The target was the plasmid stabilization system protein from Tistrella mobilis, or possibly one domain of it.

Target sequence: MYRHVYSPNARRQLTTLYGYIAEASGPERARGYLQRIDDFCGLLTTFPRLGRNRSDVMPGLRVAVFERRVTIAYRHDVDRLTVIDILYRGRNVEAYWRQPPPK

Starting nanobody, numbered sequentially along the chain: QVQLVESGGGLVQAGGSLRLSCAASRRTYRILISAWFRQAPGKEREFVAKIDLIFDTTTYGDSVKGRFTISRDNAEYLVYLQMDSLKPEDTAVYYCAAKEYLGEGVGVEDFDYWGQGTQVTVSS

Predicted structure:
């Protein structure tokens, strides 16, 4: 049963990430990387407290880092994990979250 | 420019099976979601099935769930629709569709590329 979902913004970020990796390293490498991100999000569904609590940024927000390169911001509700953002090389995620959301 | 071409349509008896194929001409690595739609005479084009080509997750329309299976070839250029337990109500032109975005939408407006369609006719 597929329990995690990606927000529209996270789906745009995944699409952009796929394109970046496919251009730099080929489509097979890009597909594999996104599949590993998806597997990691599945792990977070099973163990939702693995990420740091960041309710200071957004109520209920948690943040985990995949392979020291991808910041995954998510919320966990009773039966559902929602991936809010996927930020590649997201070293300055604080600045990102302080900006208005893109339209 | 991506061109989609369906094949495998035809006439089949009720209870029978048919397999449709969809091939893309170029730049297939940019297609992230493929889908099948169908349109019966006098009706709106309706969603049948989609497959996420990255995560291999599938979604089906309620009227075909359990009878149809969408899949892809490991060669990454072919998408299939296996149609089992066919009914006369499945008679339609079947369209392959694709998009370069991992969005969840299954409306006609959500897809960027379309094939010309292949006729499936299910006789009683």
């Amino acid at each position: 049963m597929y329990r995690h979902v990606y927000s529209p913004n996270a789906r745009r970020q995944l699409t952009t990430l796929y394109g970046y990796i496919a251009e730099a390293s080929g489509p097979e490498r890009a597909r594999g990387y996104l599949q590993r991100i998806d597997d990691f999000c599945g792990l977070l569904t099973t163990f939702p407290r693995l990420g740091r609590n960041r309710s200071d940024v957004m109520p209920g927000l948690r943040v985990a880092v995949f392979e020291r390169r991808v910041t995954i911001a998510y919320r966990h509700d009773v039966d559902r994990l929602t991936v809010i953002d996927i930020l590649y090389r997201g070293r300055n995620v604080e600045a990102y979250w302080r900006q208005p959301p893109p339209k | 420019q991506v061109q989609l071409v369906e094949s495998g349509g035809g006439l089949v008896q009720a209870g029978g099976s048919l397999r449709l194929s969809c091939a893309a001409s170029r730049r297939t690595y940019r297609i992230l979601i493929s889908a099948w739609f169908r349109q019966a005479p006098g009706k709106e084009r309706e969603f049948v099935a989609k497959i996420d080509l990255i995560f291999d997750t599938t979604t089906y329309g309620d009227s075909v769930k359990g009878r149809f299976t969408i899949s892809r070839d490991n060669a990454e250029y072919l998408v299939y629709l296996q149609m089992d337990s066919l009914k006369p109500e499945d008679t339609a032109v079947y369209y392959c569709a694709a998009k370069e975005y991992l969005g969840e939408g299954v409306g006609v407006e959500d897809f960027d590329y379309w094939g010309q369609g292949t006729q499936v006719t299910v006789s009683s």

All structures here were predicted, and each change was judged from the modelled interface rather than by measurement.

Round 1 combined I54L in CDR2 with Y101V in CDR3 and was computed to be strongly unfavorable. The binder's Ile54 had rested against the target's Tyr18, Arg31 and Leu34, with a backbone hydrogen bond to Gln35; leucine kept only Tyr18 and Arg31. Val101 gave up tyrosine's contacts with target Arg11 and Arg12 and just grazed Thr15, while binder Leu102 lost its backbone bond to Arg11.

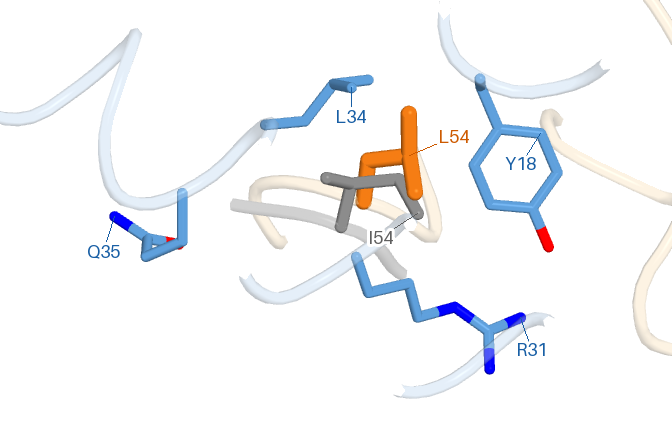
I54L beside target Tyr18, Arg31, Leu34 and Gln35, with the old side chain gray, the new one orange and the target's residues blue. Throughout, dashed lines are the polar contacts of just the one model drawn; some don't hold up in repeat predictions, and the text doesn't count them.

In round 2, I54L with E104Q was heavily disfavored by the calculation, which could not place the binder reliably. Glu104 in CDR3 had formed a salt bridge with the target's Arg11, something neutral glutamine cannot do, though either swap could have been responsible.

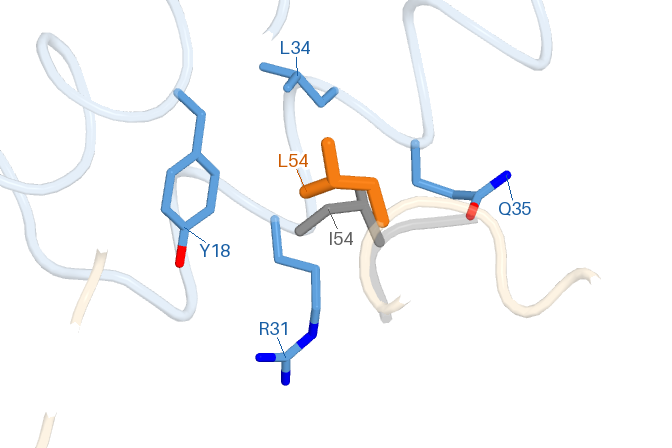
I54L with target Tyr18, Arg31, Leu34 and Gln35.

Round 3 tried I54Y and F55L, a pair predicted to be very harmful. Phe55 had lain against the target's Leu14, Leu34 and Asp38. No dependable arrangement emerged, perhaps because enlarging one CDR2 side chain and shrinking its neighbor spoiled their fit to this largely hydrophobic patch.

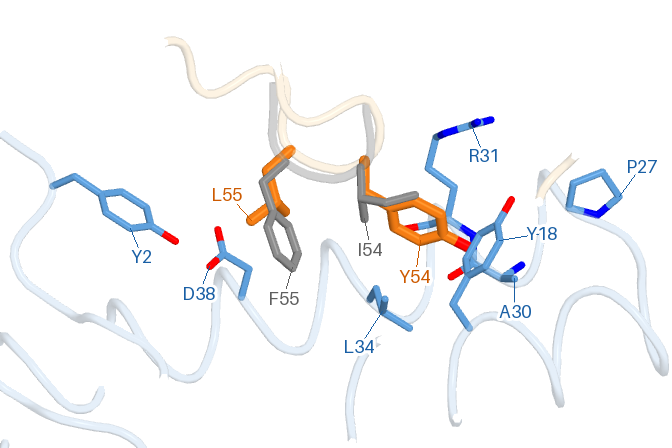
I54Y and F55L laid onto the earlier pose, near target Tyr18, Arg31, Leu34 and Asp38.

L32I and Y101L, in round 4, were computed to be highly unfavorable and left the docking uncertain. Leu32 in CDR1 had touched the target's Thr15 and Tyr18. Isoleucine branches closer to the backbone and may have fitted differently, while leucine at 101 offered nothing polar to the nearby target arginines.

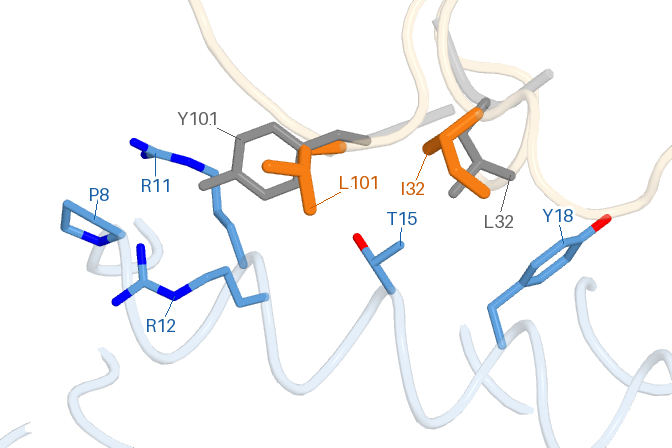
L32I and Y101L with target Arg11, Arg12, Thr15 and Tyr18.

The calculation strongly disfavored round 5, Y101W with L102K, and found no convincing complex. The binder's Leu102 had touched target Leu14 and hydrogen-bonded through its backbone to Arg11 and Thr15. Lysine would bring positive charge toward Arg11, a plausible problem on top of tryptophan's bulk.

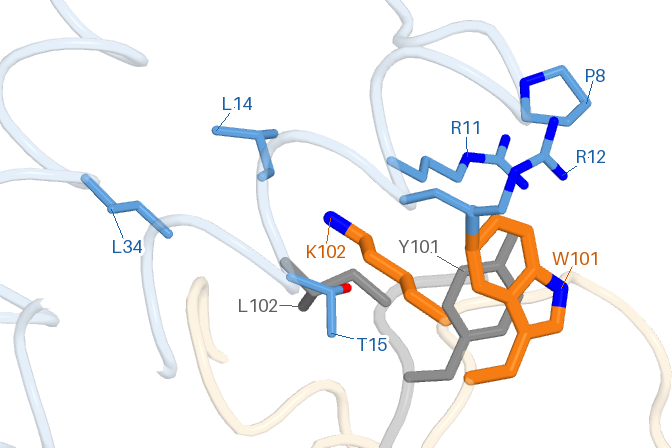
Y101W and L102K with target Arg11, Arg12, Leu14 and Thr15.

Round 6, L32M with L53Q, was predicted to be harmful, though less severely. Met32 still met the target's Thr15 and Tyr18, and Gln53 in CDR2 kept leucine's backbone hydrogen bond to Arg31, so the contacts did not explain the decline.

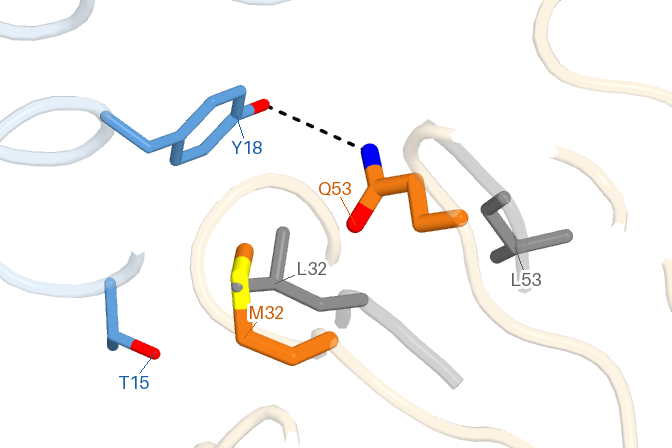
L32M and L53Q with target Thr15 and Tyr18.

For round 7, L53G and L102I were computed to be very unfavorable, with no settled binding position. Both leucines had bonded to the target through their backbones. Glycine's flexibility or isoleucine's branching could have disturbed the loop shapes that such bonds depend on.

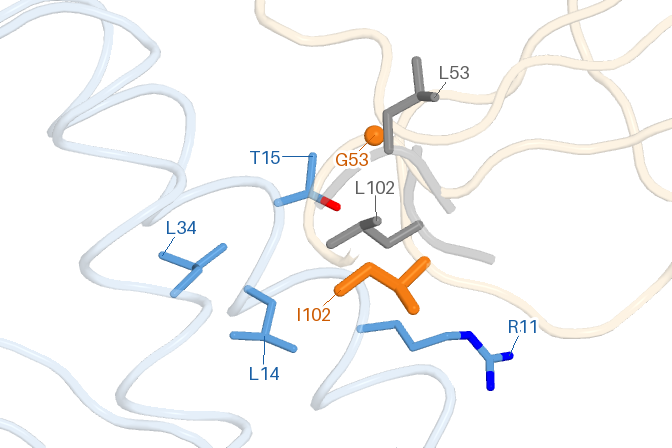
L53G and L102I with target Arg11, Leu14, Thr15 and Leu34.

Round 8 paired I54L with L102Q and was sharply disfavored. The model could not dock it with confidence. Glutamine put a polar group where leucine had met the target's Leu14, but I54L had appeared in other large losses, making it an equally reasonable suspect.

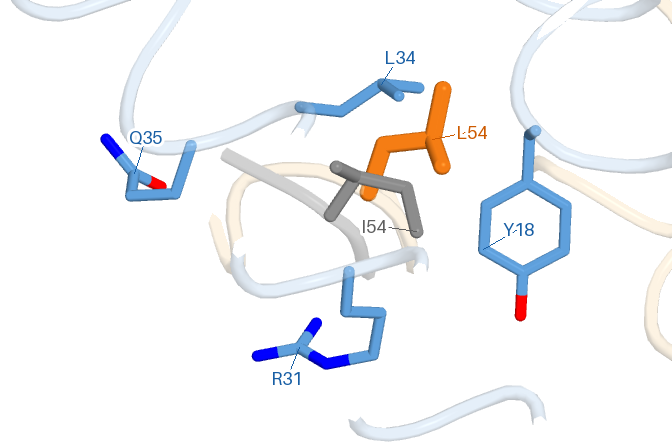
I54L shown with target Tyr18, Arg31, Leu34 and Gln35.

In round 9, L32I plus E104W was predicted to do great harm, and the placement was again unreliable. Tryptophan can stack against arginine, but it could not reproduce the binder's salt bridge to target Arg11. Its effect was inseparable from that of Ile32.

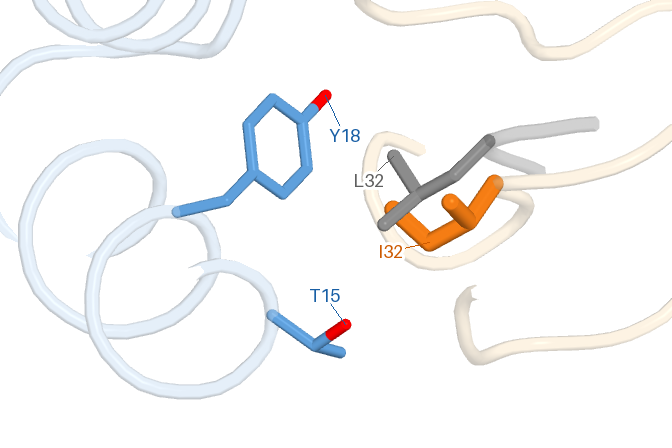
L32I with target Thr15 and Tyr18.

Round 10 brought Y29H and Y101D, which were favored by the calculation and carried forward as the running best. His29 in CDR1 kept the backbone bond to target Tyr18 and the contact with Pro27, but lost Ala22. Asp101 touched Thr15 instead of Arg11 and Arg12. Negative charge near those arginines may have helped, although no new salt bridge appeared and neither swap was tested alone.

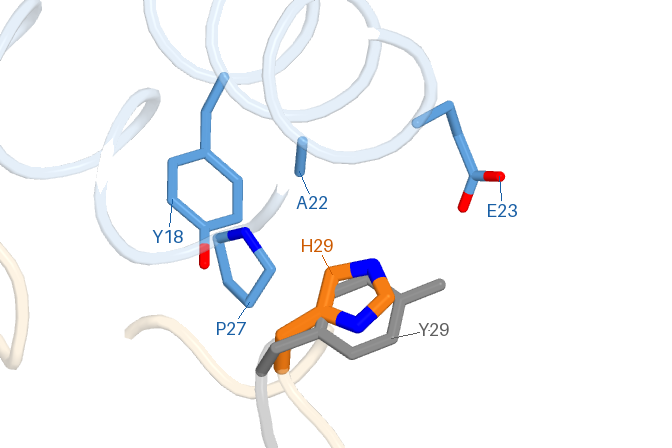
Y29H with target Tyr18, Ala22, Glu23 and Pro27.

F55Y with G103Q, round 11, was predicted to be harmless but no real gain, so it was not kept. Tyr55 retained the target's Leu34 and Asp38 while losing Leu14. In CDR3, Gly103 had only brushed Arg11, whereas glutamine hydrogen-bonded to the backbone of target Pro8. That may have offset the losses, which included binder Asp101's contact with Thr15 and Leu102's with Leu14.

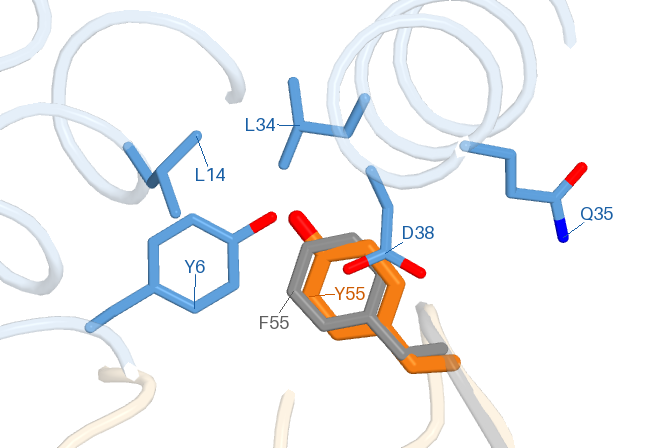
F55Y with target Tyr6, Leu14, Leu34, Gln35 and Asp38.

Round 12's G103S and E104D were computed to be favorable, and both joined the running best. Ser103 skimmed the target's Arg11 as glycine had, and Asp104 preserved the contact and salt bridge with it. A shorter acid or a less flexible loop might have steadied that pairing, but the contacts showed no clear cause.

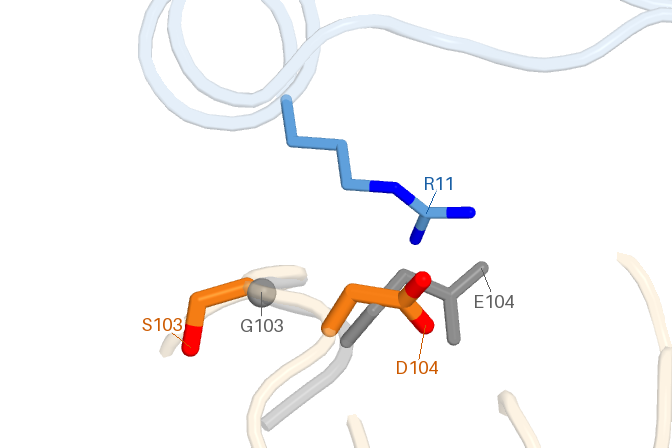
G103S and E104D with target Arg11.

Round 13 tested L32V and D104N, which the calculation disfavored. Val32 touched the target's Tyr18, by then Leu32's only partner. Asn104 stayed against Arg11 without the salt bridge, and binder Thr57 lost its contact with target Arg3. Since asparagine is nearly aspartate's shape, the missing charge was a likely contributor.

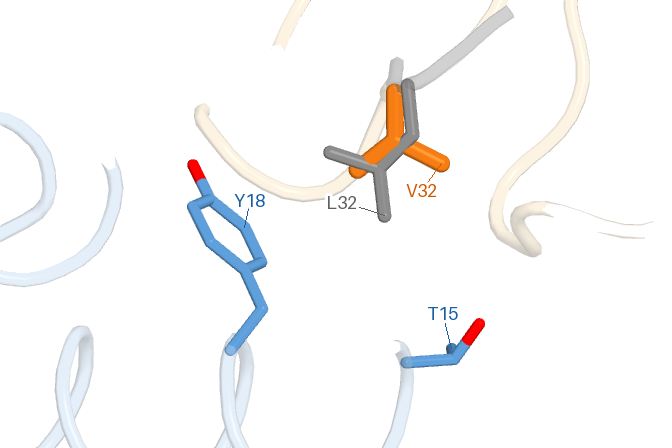
L32V with target Thr15 and Tyr18.

L32Y and S103V, in round 14, were predicted to be severely harmful, yielding no trustworthy complex. An aromatic ring may have crowded the target's Tyr18, or branched valine may have strained CDR3 beside Arg11.

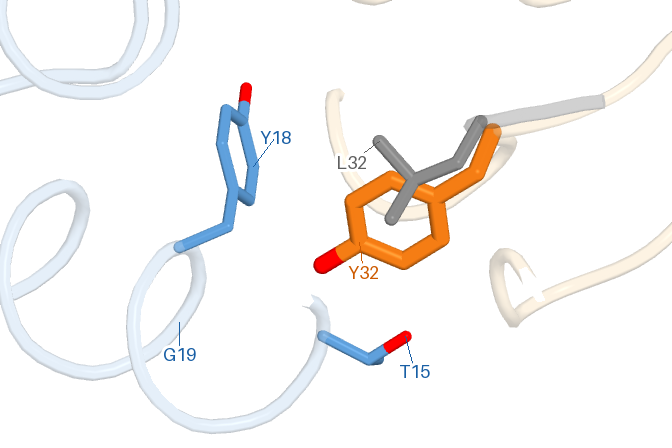
L32Y with target Thr15, Tyr18 and Gly19.

Round 15 made K99E and V106T in CDR3 and was computed to be strongly unfavorable. Neither position touched the target consistently, before or after. Binder Asp56 gained a salt bridge to target Arg31, but Thr57 lost Arg3 and Asp101 lost Thr15. The effect was presumably indirect, perhaps through loop shape, and extra negative charge was evidently no guarantee of improvement.

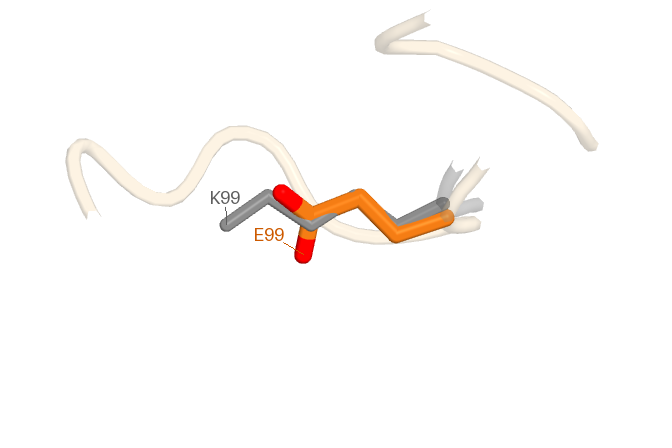
K99E, with no target residue close enough to be drawn.

In round 16, I54Y with T57L was heavily disfavored, and its position on the target was unresolved. Tyrosine may have been too large for isoleucine's place among target Tyr18, Arg31 and Leu34, while leucine removed a small polar CDR2 side chain from beside Arg3.

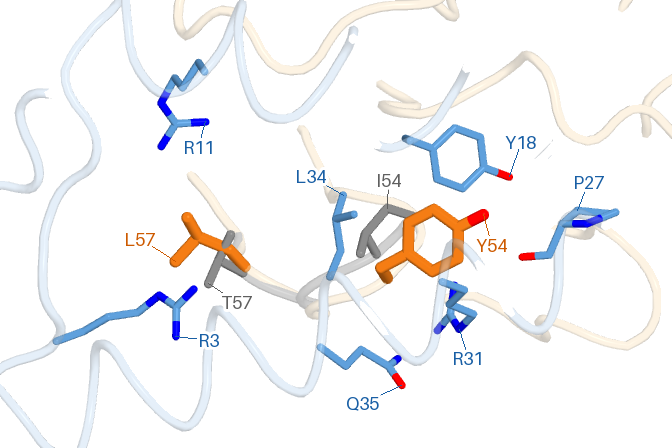
I54Y and T57L laid onto the earlier pose, near target Arg3, Tyr18, Arg31 and Leu34.

Round 17, L32E with D52L, was predicted to be very harmful and gave no clear docking. Glutamate placed a charge where leucine had leaned on the target's Tyr18. The binder's Asp52 had no lasting target contact, though it may have supported CDR2.

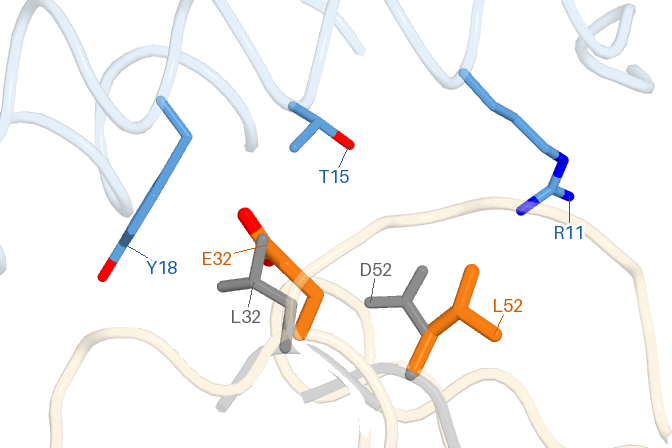
L32E and D52L laid onto the earlier pose, near target Arg11, Thr15 and Tyr18.

For round 18, I54F and L102F were computed to be highly unfavorable, with an uncertain binding mode. Both swaps stayed hydrophobic, suggesting that the sites near target Leu34 and Leu14, or at least one of them, needed a particular shape.

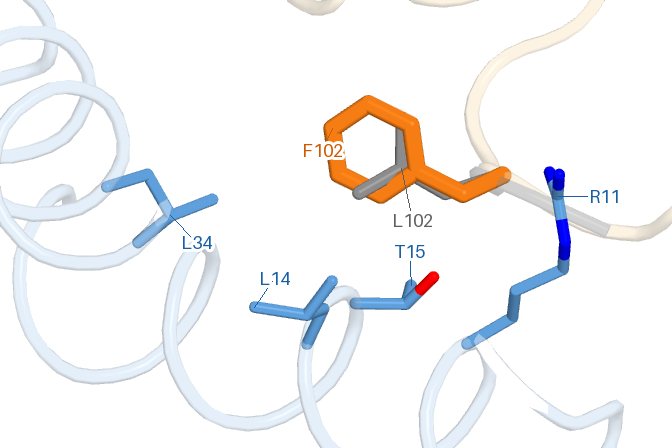
L102F with target Arg11, Leu14, Thr15 and Leu34.

The best design overall came from round 12 and carried Y29H, Y101D, G103S and E104D. It was favored over the start by a wide margin, and its interface was predicted with confidence.

Final sequence: QVQLVESGGGLVQAGGSLRLSCAASRRTHRILISAWFRQAPGKEREFVAKIDLIFDTTTYGDSVKGRFTISRDNAEYLVYLQMDSLKPEDTAVYYCAAKEDLSDGVGVEDFDYWGQGTQVTVSS

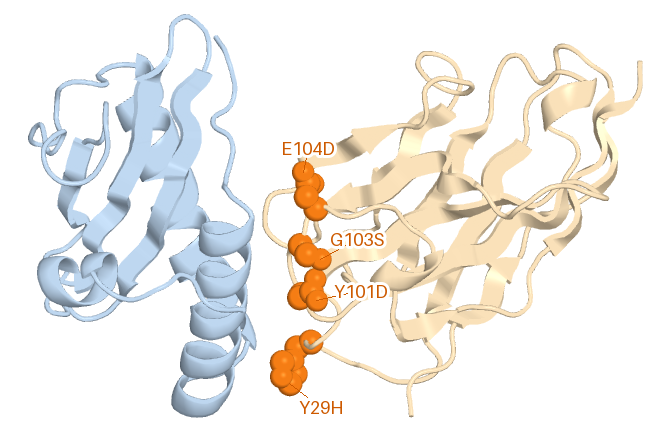
The final complex, with the target pale blue, the binder pale orange and the side chains that differ from the start as orange spheres.

The predictions favored a binder that covers the target's helical face with closely fitting hydrophobic side chains: Ile54 against Tyr18, Arg31 and Leu34, Phe55 against Leu14, Leu34 and Asp38, Leu32 against Tyr18, and Leu102 against Leu14. Backbone hydrogen bonds from binder positions 29, 53, 54 and 102 completed the fit. In CDR3, the calculation favored an acid at 104 for the target's Arg11, with Asp101 and a small Ser103 nearby. Histidine was accepted at binder position 29, and tyrosine at 55 was tolerated alongside Gln103.

The changes to avoid, by these predictions, were replacing the binder's Leu32, Leu53, Ile54 or Leu102, even conservatively, removing the charge at 104, and assuming that loop residues without target contacts are free to vary. Every round changed two positions, so these preferences are inferred from patterns across pairs.